# Antibody Fv design against an Amphi-Trp domain-containing protein

The binder covered two helical stretches and the neighbouring loops of an Amphi-Trp domain-containing protein from Planctomycetota. This surface combined leucine, isoleucine, glycine and alanine with charged arginine and glutamate side chains, and it extended onto a proline-rich segment near the C terminus.

Target sequence: MTESRSHAVRLTFAEEADLEDERLRETVLAAAHGIAERTGVELERVSIDDRRLEINVKGPQILSLGLAAELRRNTDQWHRDGRGVPLWIAPDPPRDDPGSDDP

Starting Fv: VH: QVQLVQSGAEVKKPGASVKVSCKASGYTFTNLAMNWVRQAPRQGLEWMGMINPRNGETRYAQKFKDRVTMTRDTSTSTVYMELSSLRSEDTAVYYCARNLFFDFGFLPDYWGQGTLVTVSS VL: DIVMTQTPLSLSVTPGQPASISCRSSESLLDSDGYSLLYWYLHKPGQPPQLLIYLASRRYSGVPDRFSGSGSGTDFTLKISRVEAEDVGVYYCMQSLEYPYTFGGGTKVEIK

Here is the predicted structure of the unmutated complex.
């Protein structure tokens, strides 16, 4: 019996993103849940704190990275289309962790 | 249980067309992207293109752009790849492969069994 | 198109010995987020290709820890610390930075 692991991903909002705008936060959170429902990926936690979005995803790390990548692209495009500025800053480079995907 | 079942082997003459099917089951068909990849004898893998089954949007490798058409039928959960103006170099095993995400590279989690297409004079 | 060049074309390896496969891309594979969009697959005879390594260095679920990937930008390496009989097949690198996605020519690994 293999125990399920969770993996966190974090996206940092660009300075140009107005986090006082409740609609921005609501849209980002809804987008994360929408991707999870579409893919069957299970979210443990999704939260926005101190200009960072944190997403905890059950299962192999590839799922958290894939969800984050799709979320970033969709919401950044949406924000640039509507506001003319980026939503996110560049993430830290990925770490080399060959065992992190094991269930 | 996810399955991708492809149509059977085909033998074609140069200049003809072939249409390979890939029937999906065990998941919501319109939720996940489908890729087509081929491998010619003693050659490497070659990505041909992909289709988003929800809206039918496609992306084709430039090499195949003028000869390939990918379609889907949501009522039968089936994607199709049609390759026209066949040449002997198109002799290959053709695979459909499902991606979990639309925009996260080529990361297939399930593959069809492959369809051998032989093009000979 | 981004050209992916693998070396060597084949390896014949004594069981339990290491193997190393090189992949070079004609353009940098770094995306705007700092990921190297480079993947390694193993294609065993009679089976569909299987994913080993994604994003240059991350081991896919269920892949033994004797497989490791490294590199960034244009130069990438797949290492097998101790080759086993089940590792026989053709190894491919692949890029997904831009369409069309392109594979390397493959590296055949055999047991001596």

Every statement about binding here came from a prediction, and the structures were likewise computed, not measured. Binder residues carry the prefix VH or VL, and residues without a prefix belong to the target. Numbering is sequential along each chain and follows no antibody scheme.

In the starting design, CDR-H3 lay across the helices, while VH N31 hydrogen-bonded with R38. The light chain sat against I62 and its neighbours and reached R72 and the proline-rich segment. Each variant was made from the running best, which at first was this design.

1. VH L107F was predicted to bind more weakly than the starting design. The leucine had rested against I62, but with phenylalanine the Fv could not be placed reliably, so there were no new contacts to compare. The larger, stiffer ring may have fitted poorly among the surrounding residues as they then stood. The mutation was dropped.

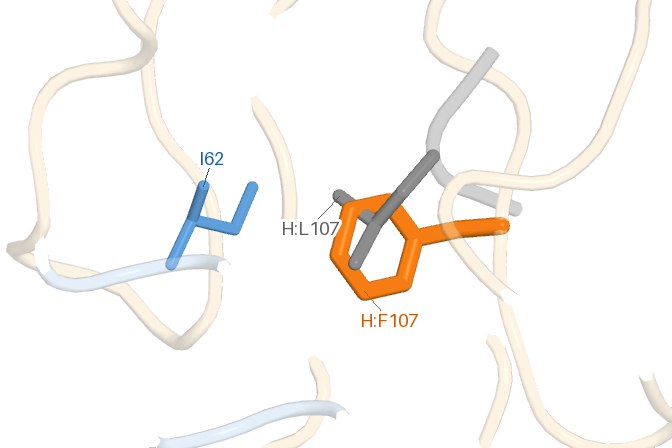
VH L107F beside target I62, overlaid on the earlier design's pose, with the old side chain in gray, the new one in orange and the target in blue. Throughout, dashed lines are the polar contacts of just the one model drawn; the text goes by what most predictions agree on, which may be fewer bonds.

2. Combining VH F101Y, VH L107M and VL R59K gave a variant predicted to bind much more weakly, and the starting design remained the running best. VH F101 had nestled against T39, L63, G66 and L67, VH L107 had touched I62, and VL R59 had only grazed the target's tail. No dependable pose emerged. Burying a tyrosine hydroxyl in a mostly nonpolar site could have been costly, although its effect could not be separated from the other mutations.

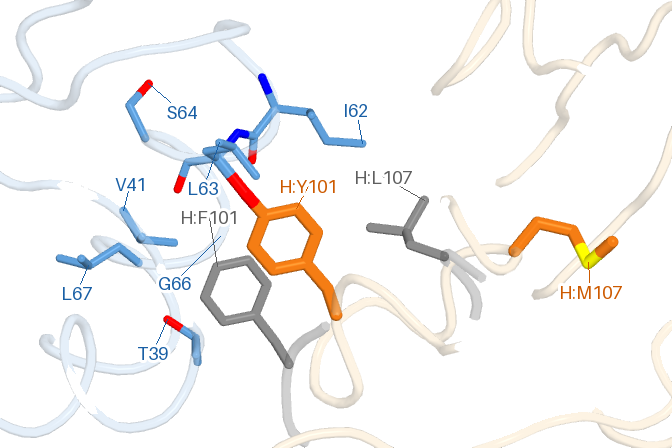
VH F101Y and VH L107M, with target residues including T39, I62, L63, G66 and L67.

3. With VH L100F, the Fv was predicted to bind far more weakly, so leucine was retained. That leucine had lain against T39, whereas the variant's position on the target was uncertain. Both side chains are hydrophobic, which suggested that the difficulty lay in the size or shape of the ring.

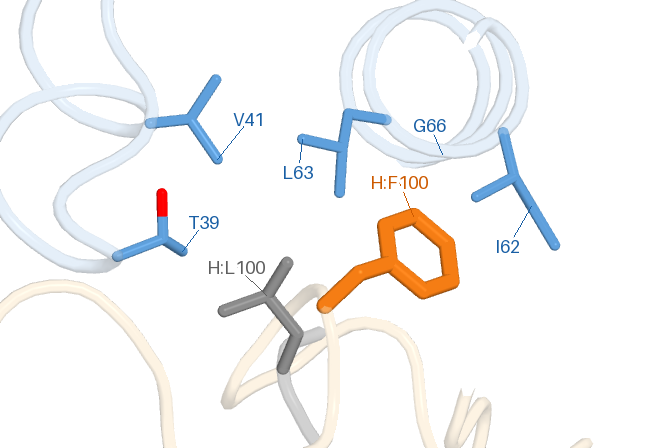
VH L100F near target T39, V41, I62, L63 and G66.

4. VH F102K was predicted to bind more tightly and became the running best. The phenylalanine had leaned on R38 while its backbone hydrogen-bonded to E70. Lysine kept that bond and also settled against E70. Nearby, the VH L100 backbone gained a hydrogen bond to R38, and VH F101 reached V41. The lysine's positive charge sat close to that of R38, normally a disadvantage, but the acidic E70 and the added contacts may have outweighed the repulsion.

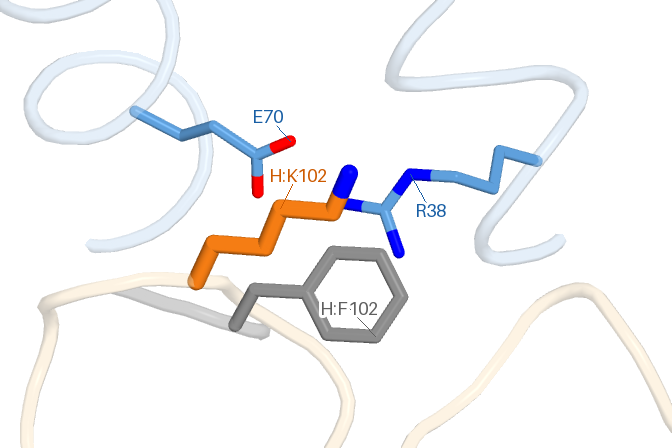
VH F102K with target R38 and E70.

5. VH L107F was tried again, now alongside VH K102, and the variant was predicted to bind much more weakly than the running best. Leucine had still been touching I62, and its replacement again left no trustworthy pose. The lysine evidently was not enough to make the ring acceptable, and the running best stood.

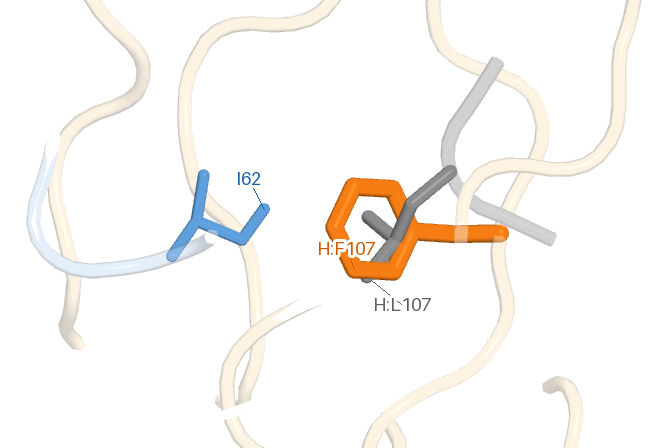
VH L107F and target I62, with the variant superimposed on the earlier design's pose.

6. A variant carrying VH D103T, VL D33K and VL R58T was predicted to bind far more weakly and was set aside. VH D103 had lain against R73. VL D33 had formed a salt bridge with R72 and touched P91, while VL R58 had hydrogen-bonded to Q61 and contacted L65 and P98. The new contacts could not be modelled reliably. Reversing the charge opposite R72 was a plausible cause, since it would turn attraction into repulsion, but that mutation was never tested alone.

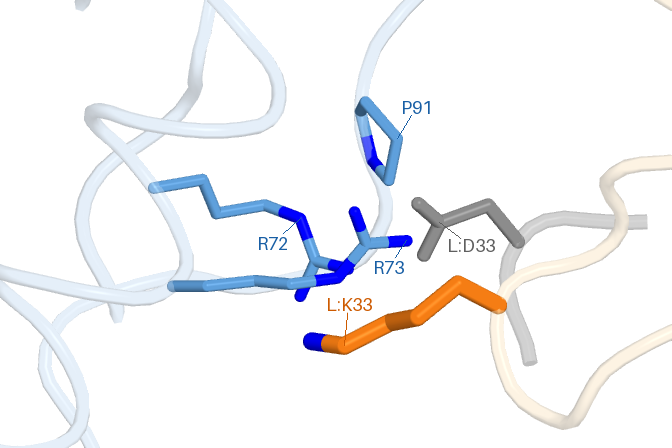
VL D33K with target R72, R73 and P91, overlaid on the earlier design's pose.

7. Together, VH D103V, VH L107F and VL R58S produced an Fv predicted to bind more tightly, and all three were carried forward. Where aspartate had met only R73, valine lay against A69, E70 and R73. VH F107 took over the contact with I62, and VL S58 gave up the arginine's contacts without making any lasting ones of its own. Elsewhere, the VH K102 backbone gained a hydrogen bond to R73 and VH F104 reached I62. VL Y54 moved its hydrogen bond from the I62 backbone to Q61, and the VL G62 backbone lost its bond to target D102. Valine probably suited the alanine and the nonpolar stems of the charged side chains around it, though no single mutation could be credited. The acceptance of VH F107 here suggested that its effect depended on the accompanying changes.

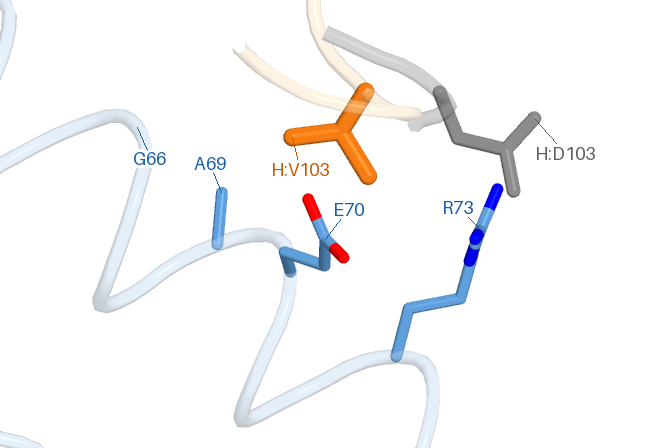
VH D103V with target G66, A69, E70 and R73.

8. After VL Y35I, the Fv was predicted to bind much more weakly, leaving the running best unchanged. The tyrosine had only brushed L65, P91 and P94, and isoleucine made no consistent contact. The pose also shifted, removing the backbone hydrogen bonds from VH L100 to R38 and from VH K102 to R73, along with the contact between VH F104 and I62. Despite its light touch, the tyrosine may have helped hold the Fv in an orientation that suited CDR-H3.

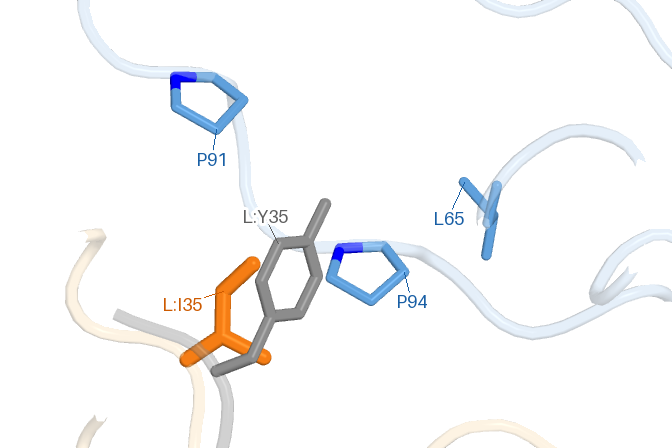
VL Y35I near target L65, P91 and P94.

9. The combination of VH F101Y, VH K102V and VL L55Y was predicted to bind far more weakly and was not kept. VH F101 had occupied the site lined by T39, V41, L63, G66 and L67. VH K102 had contacted R38 and E70, with backbone hydrogen bonds to E70 and R73, and VL L55 had touched I62. Without a credible pose, the cause stayed open: a buried hydroxyl, loss of the lysine beside E70 and crowding at I62 were all possible.

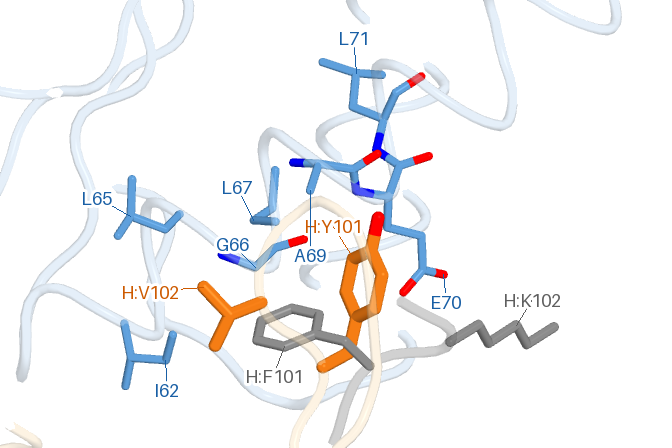
VH F101Y and VH K102V on the earlier design's pose, with target residues including G66, L67, A69 and E70.

10. VL Y35G yielded a variant predicted to bind much more weakly, so tyrosine stayed. Glycine removed the side chain that had skimmed L65, P91 and P94 and would have made the loop more flexible. The complex could no longer be modelled with confidence. Taken with the isoleucine result, this suggested that the ring had a supporting role that its sparse contacts did not reveal.

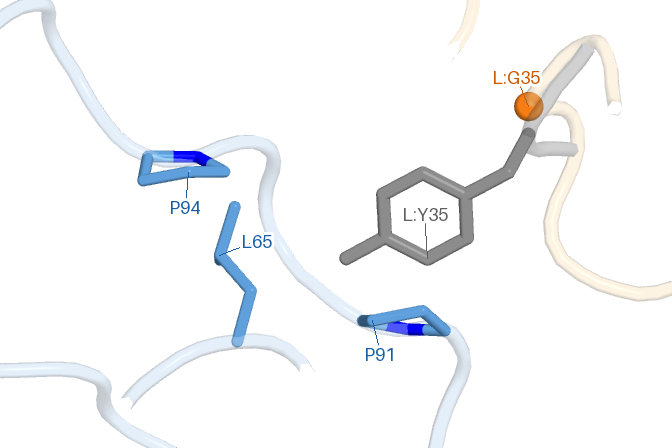
VL Y35G with target L65, P91 and P94, superimposed on the earlier design's pose.

11. With VH L100Q, VH F101Y and VL Y60F, the Fv was predicted to bind far more weakly, and the running best was retained. VH L100 had touched T39 and bonded to R38 through its backbone, VH F101 had filled its nonpolar site, and VL Y60 had rested on P60 and I62. The variant had no reliable placement. Adding polar groups at adjacent hydrophobic positions in CDR-H3 may have been responsible, but VH F101Y had again come with other mutations.

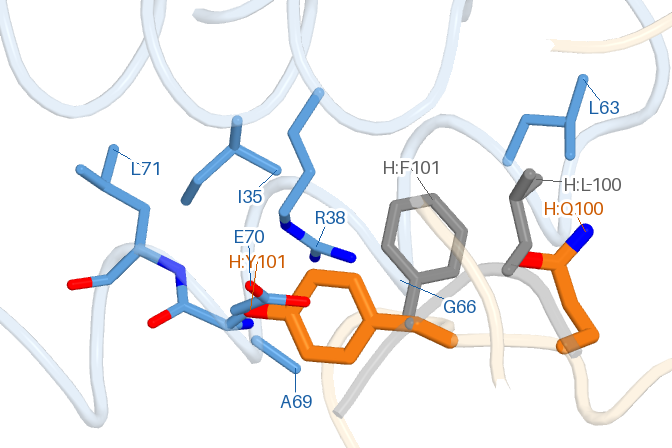
VH F101Y and VH L100Q on the earlier design's pose, with target residues including I35, R38, L63, G66 and E70.

12. VH F101L, VH K102F and VL P100L, introduced together, gave a variant predicted to bind much more weakly, and none was adopted. Its pose was too uncertain to interpret. Leucine offered less surface to the site around L63 and L67, and restoring VH F102 undid the earlier favorable change beside E70. VL P100 had made no persistent target contact, so any effect of replacing it was probably indirect, perhaps through the shape of CDR-L3.

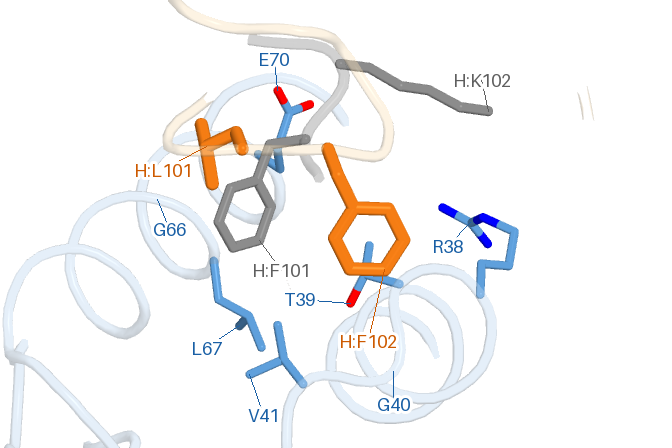
VH F101L and VH K102F, with target residues including R38, T39, V41, L67 and E70.

13. The single mutation VH F104L was predicted to make the Fv bind more tightly, and this variant became the running best. Phenylalanine had spread over I62, L65, G66 and A69, whereas leucine touched just L65 and A69. The contacts alone did not explain the gain. A smaller, more adaptable hydrophobic side chain may have sat against the helix with less strain.

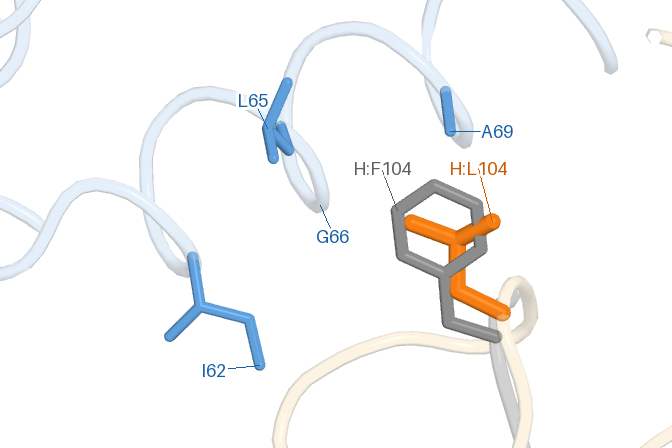
VH F104L with target I62, L65, G66 and A69.

14. A variant with VH L100I, VH L104I and VL Y54H was predicted to bind far more weakly and was discarded. VH L100 had engaged R38 and T39, VH L104 had lain on L65 and A69, and VL Y54 had hydrogen-bonded to Q61 while touching I62. No convincing pose was found. Isoleucine branches closer to the backbone than leucine and might have distorted CDR-H3, while the shorter histidine might have failed to reach Q61. These possibilities were not separated.

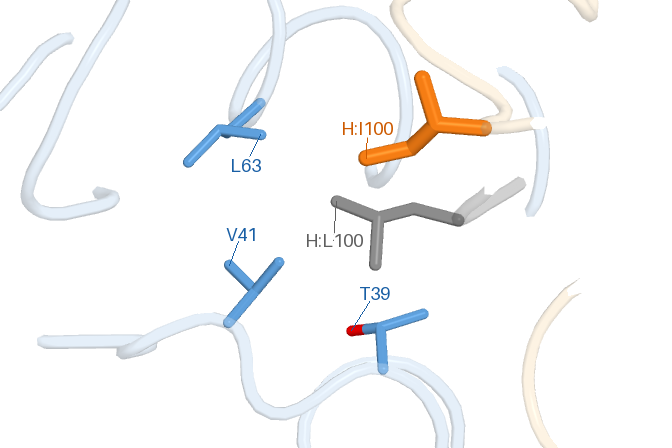
VL-paired heavy-chain mutation VH L100I near target T39, V41 and L63, overlaid on the earlier design's pose.

15. VH V103W was predicted to bind much more weakly, and valine was kept. Tryptophan touched the same A69, E70 and R73, and VL D31 and VL D33 gained salt bridges with R73. However, VH K102 lost both its packing and its backbone hydrogen bond with E70, and it no longer lay close to the charge of R38. The bulky indole may have displaced its neighbour, at a cost that neither the new salt bridges nor the relief from repulsion repaid.

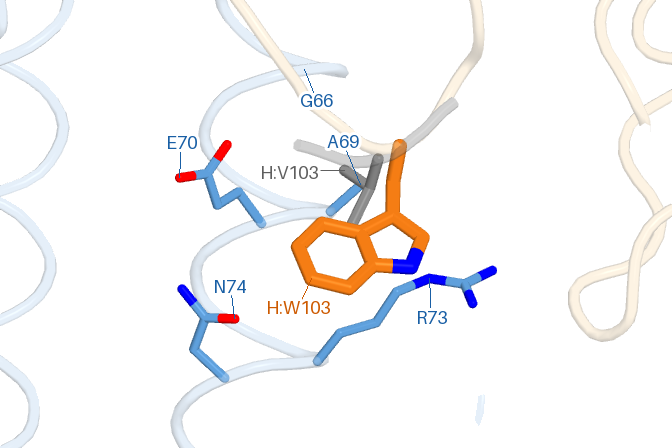
VH V103W with target G66, A69, E70, R73 and N74.

16. VL S61R left predicted binding essentially unchanged, and the running best stayed in place. Serine had hydrogen-bonded to E3 and touched P60. Arginine kept the P60 contact and traded the bond to E3 for packing against target D101, an apparently even exchange.

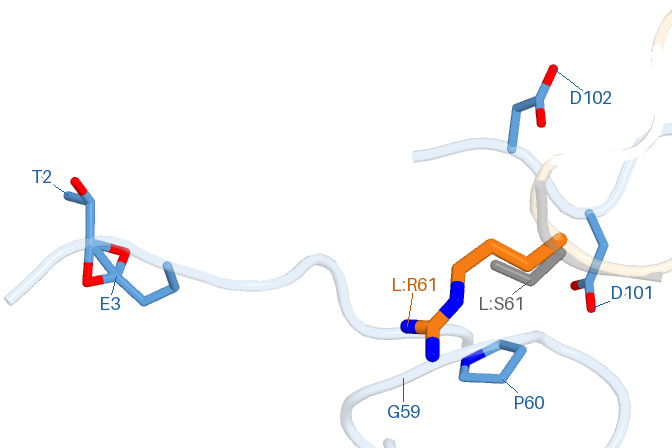
VL S61R with target residues including E3, P60, D101 and D102.

The best design overall was variant 13, which carried VH F102K, VH D103V, VH F104L, VH L107F and VL R58S. It was predicted to bind far more tightly than the starting design, and its interface was modelled with confidence.

Final Fv: VH: QVQLVQSGAEVKKPGASVKVSCKASGYTFTNLAMNWVRQAPRQGLEWMGMINPRNGETRYAQKFKDRVTMTRDTSTSTVYMELSSLRSEDTAVYYCARNLFKVLGFFPDYWGQGTLVTVSS VL: DIVMTQTPLSLSVTPGQPASISCRSSESLLDSDGYSLLYWYLHKPGQPPQLLIYLASSRYSGVPDRFSGSGSGTDFTLKISRVEAEDVGVYYCMQSLEYPYTFGGGTKVEIK

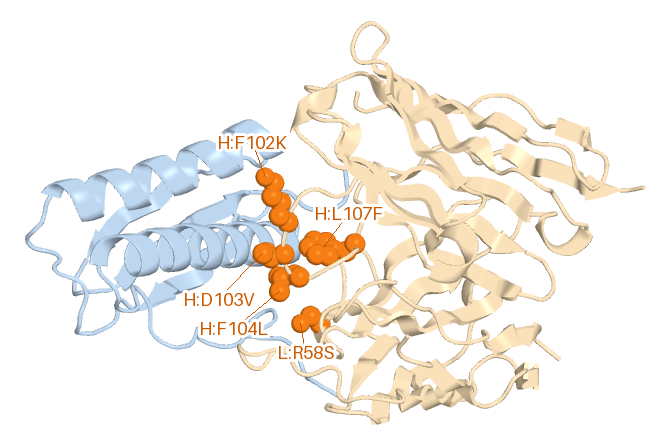
The whole final complex, with the target in pale blue, the binder in pale orange and the side chains that differ from the start as orange spheres.

The predictions favored a largely hydrophobic CDR-H3 fitted closely to the helices. VH L100 lay on T39, and VH F101 sat among I35, T39, L63, G66, L67 and E70. Lysine was preferred to phenylalanine at VH 102, beside E70, and leucine to phenylalanine at VH 104, over L65 and A69. A compact valine suited VH 103, while phenylalanine at VH 107, against I62, was favored only in company with VH D103V and VL R58S. Backbone hydrogen bonds to R38, E70 and R73 accompanied this packing. Around it, the best design retained VH N31 against R38, acidic VL D33 opposite R72, VL Y35 near P94, and VL Y54 and VL Y60 against I62. VL 61 accepted either serine or arginine.

The predictions argued most directly against phenylalanine at VH 100, tryptophan at VH 103 and removal of the ring at VL 35. Replacing VH F101 or reversing the charge of VL D33 also looked unfavorable, although that evidence came only from variants with several mutations.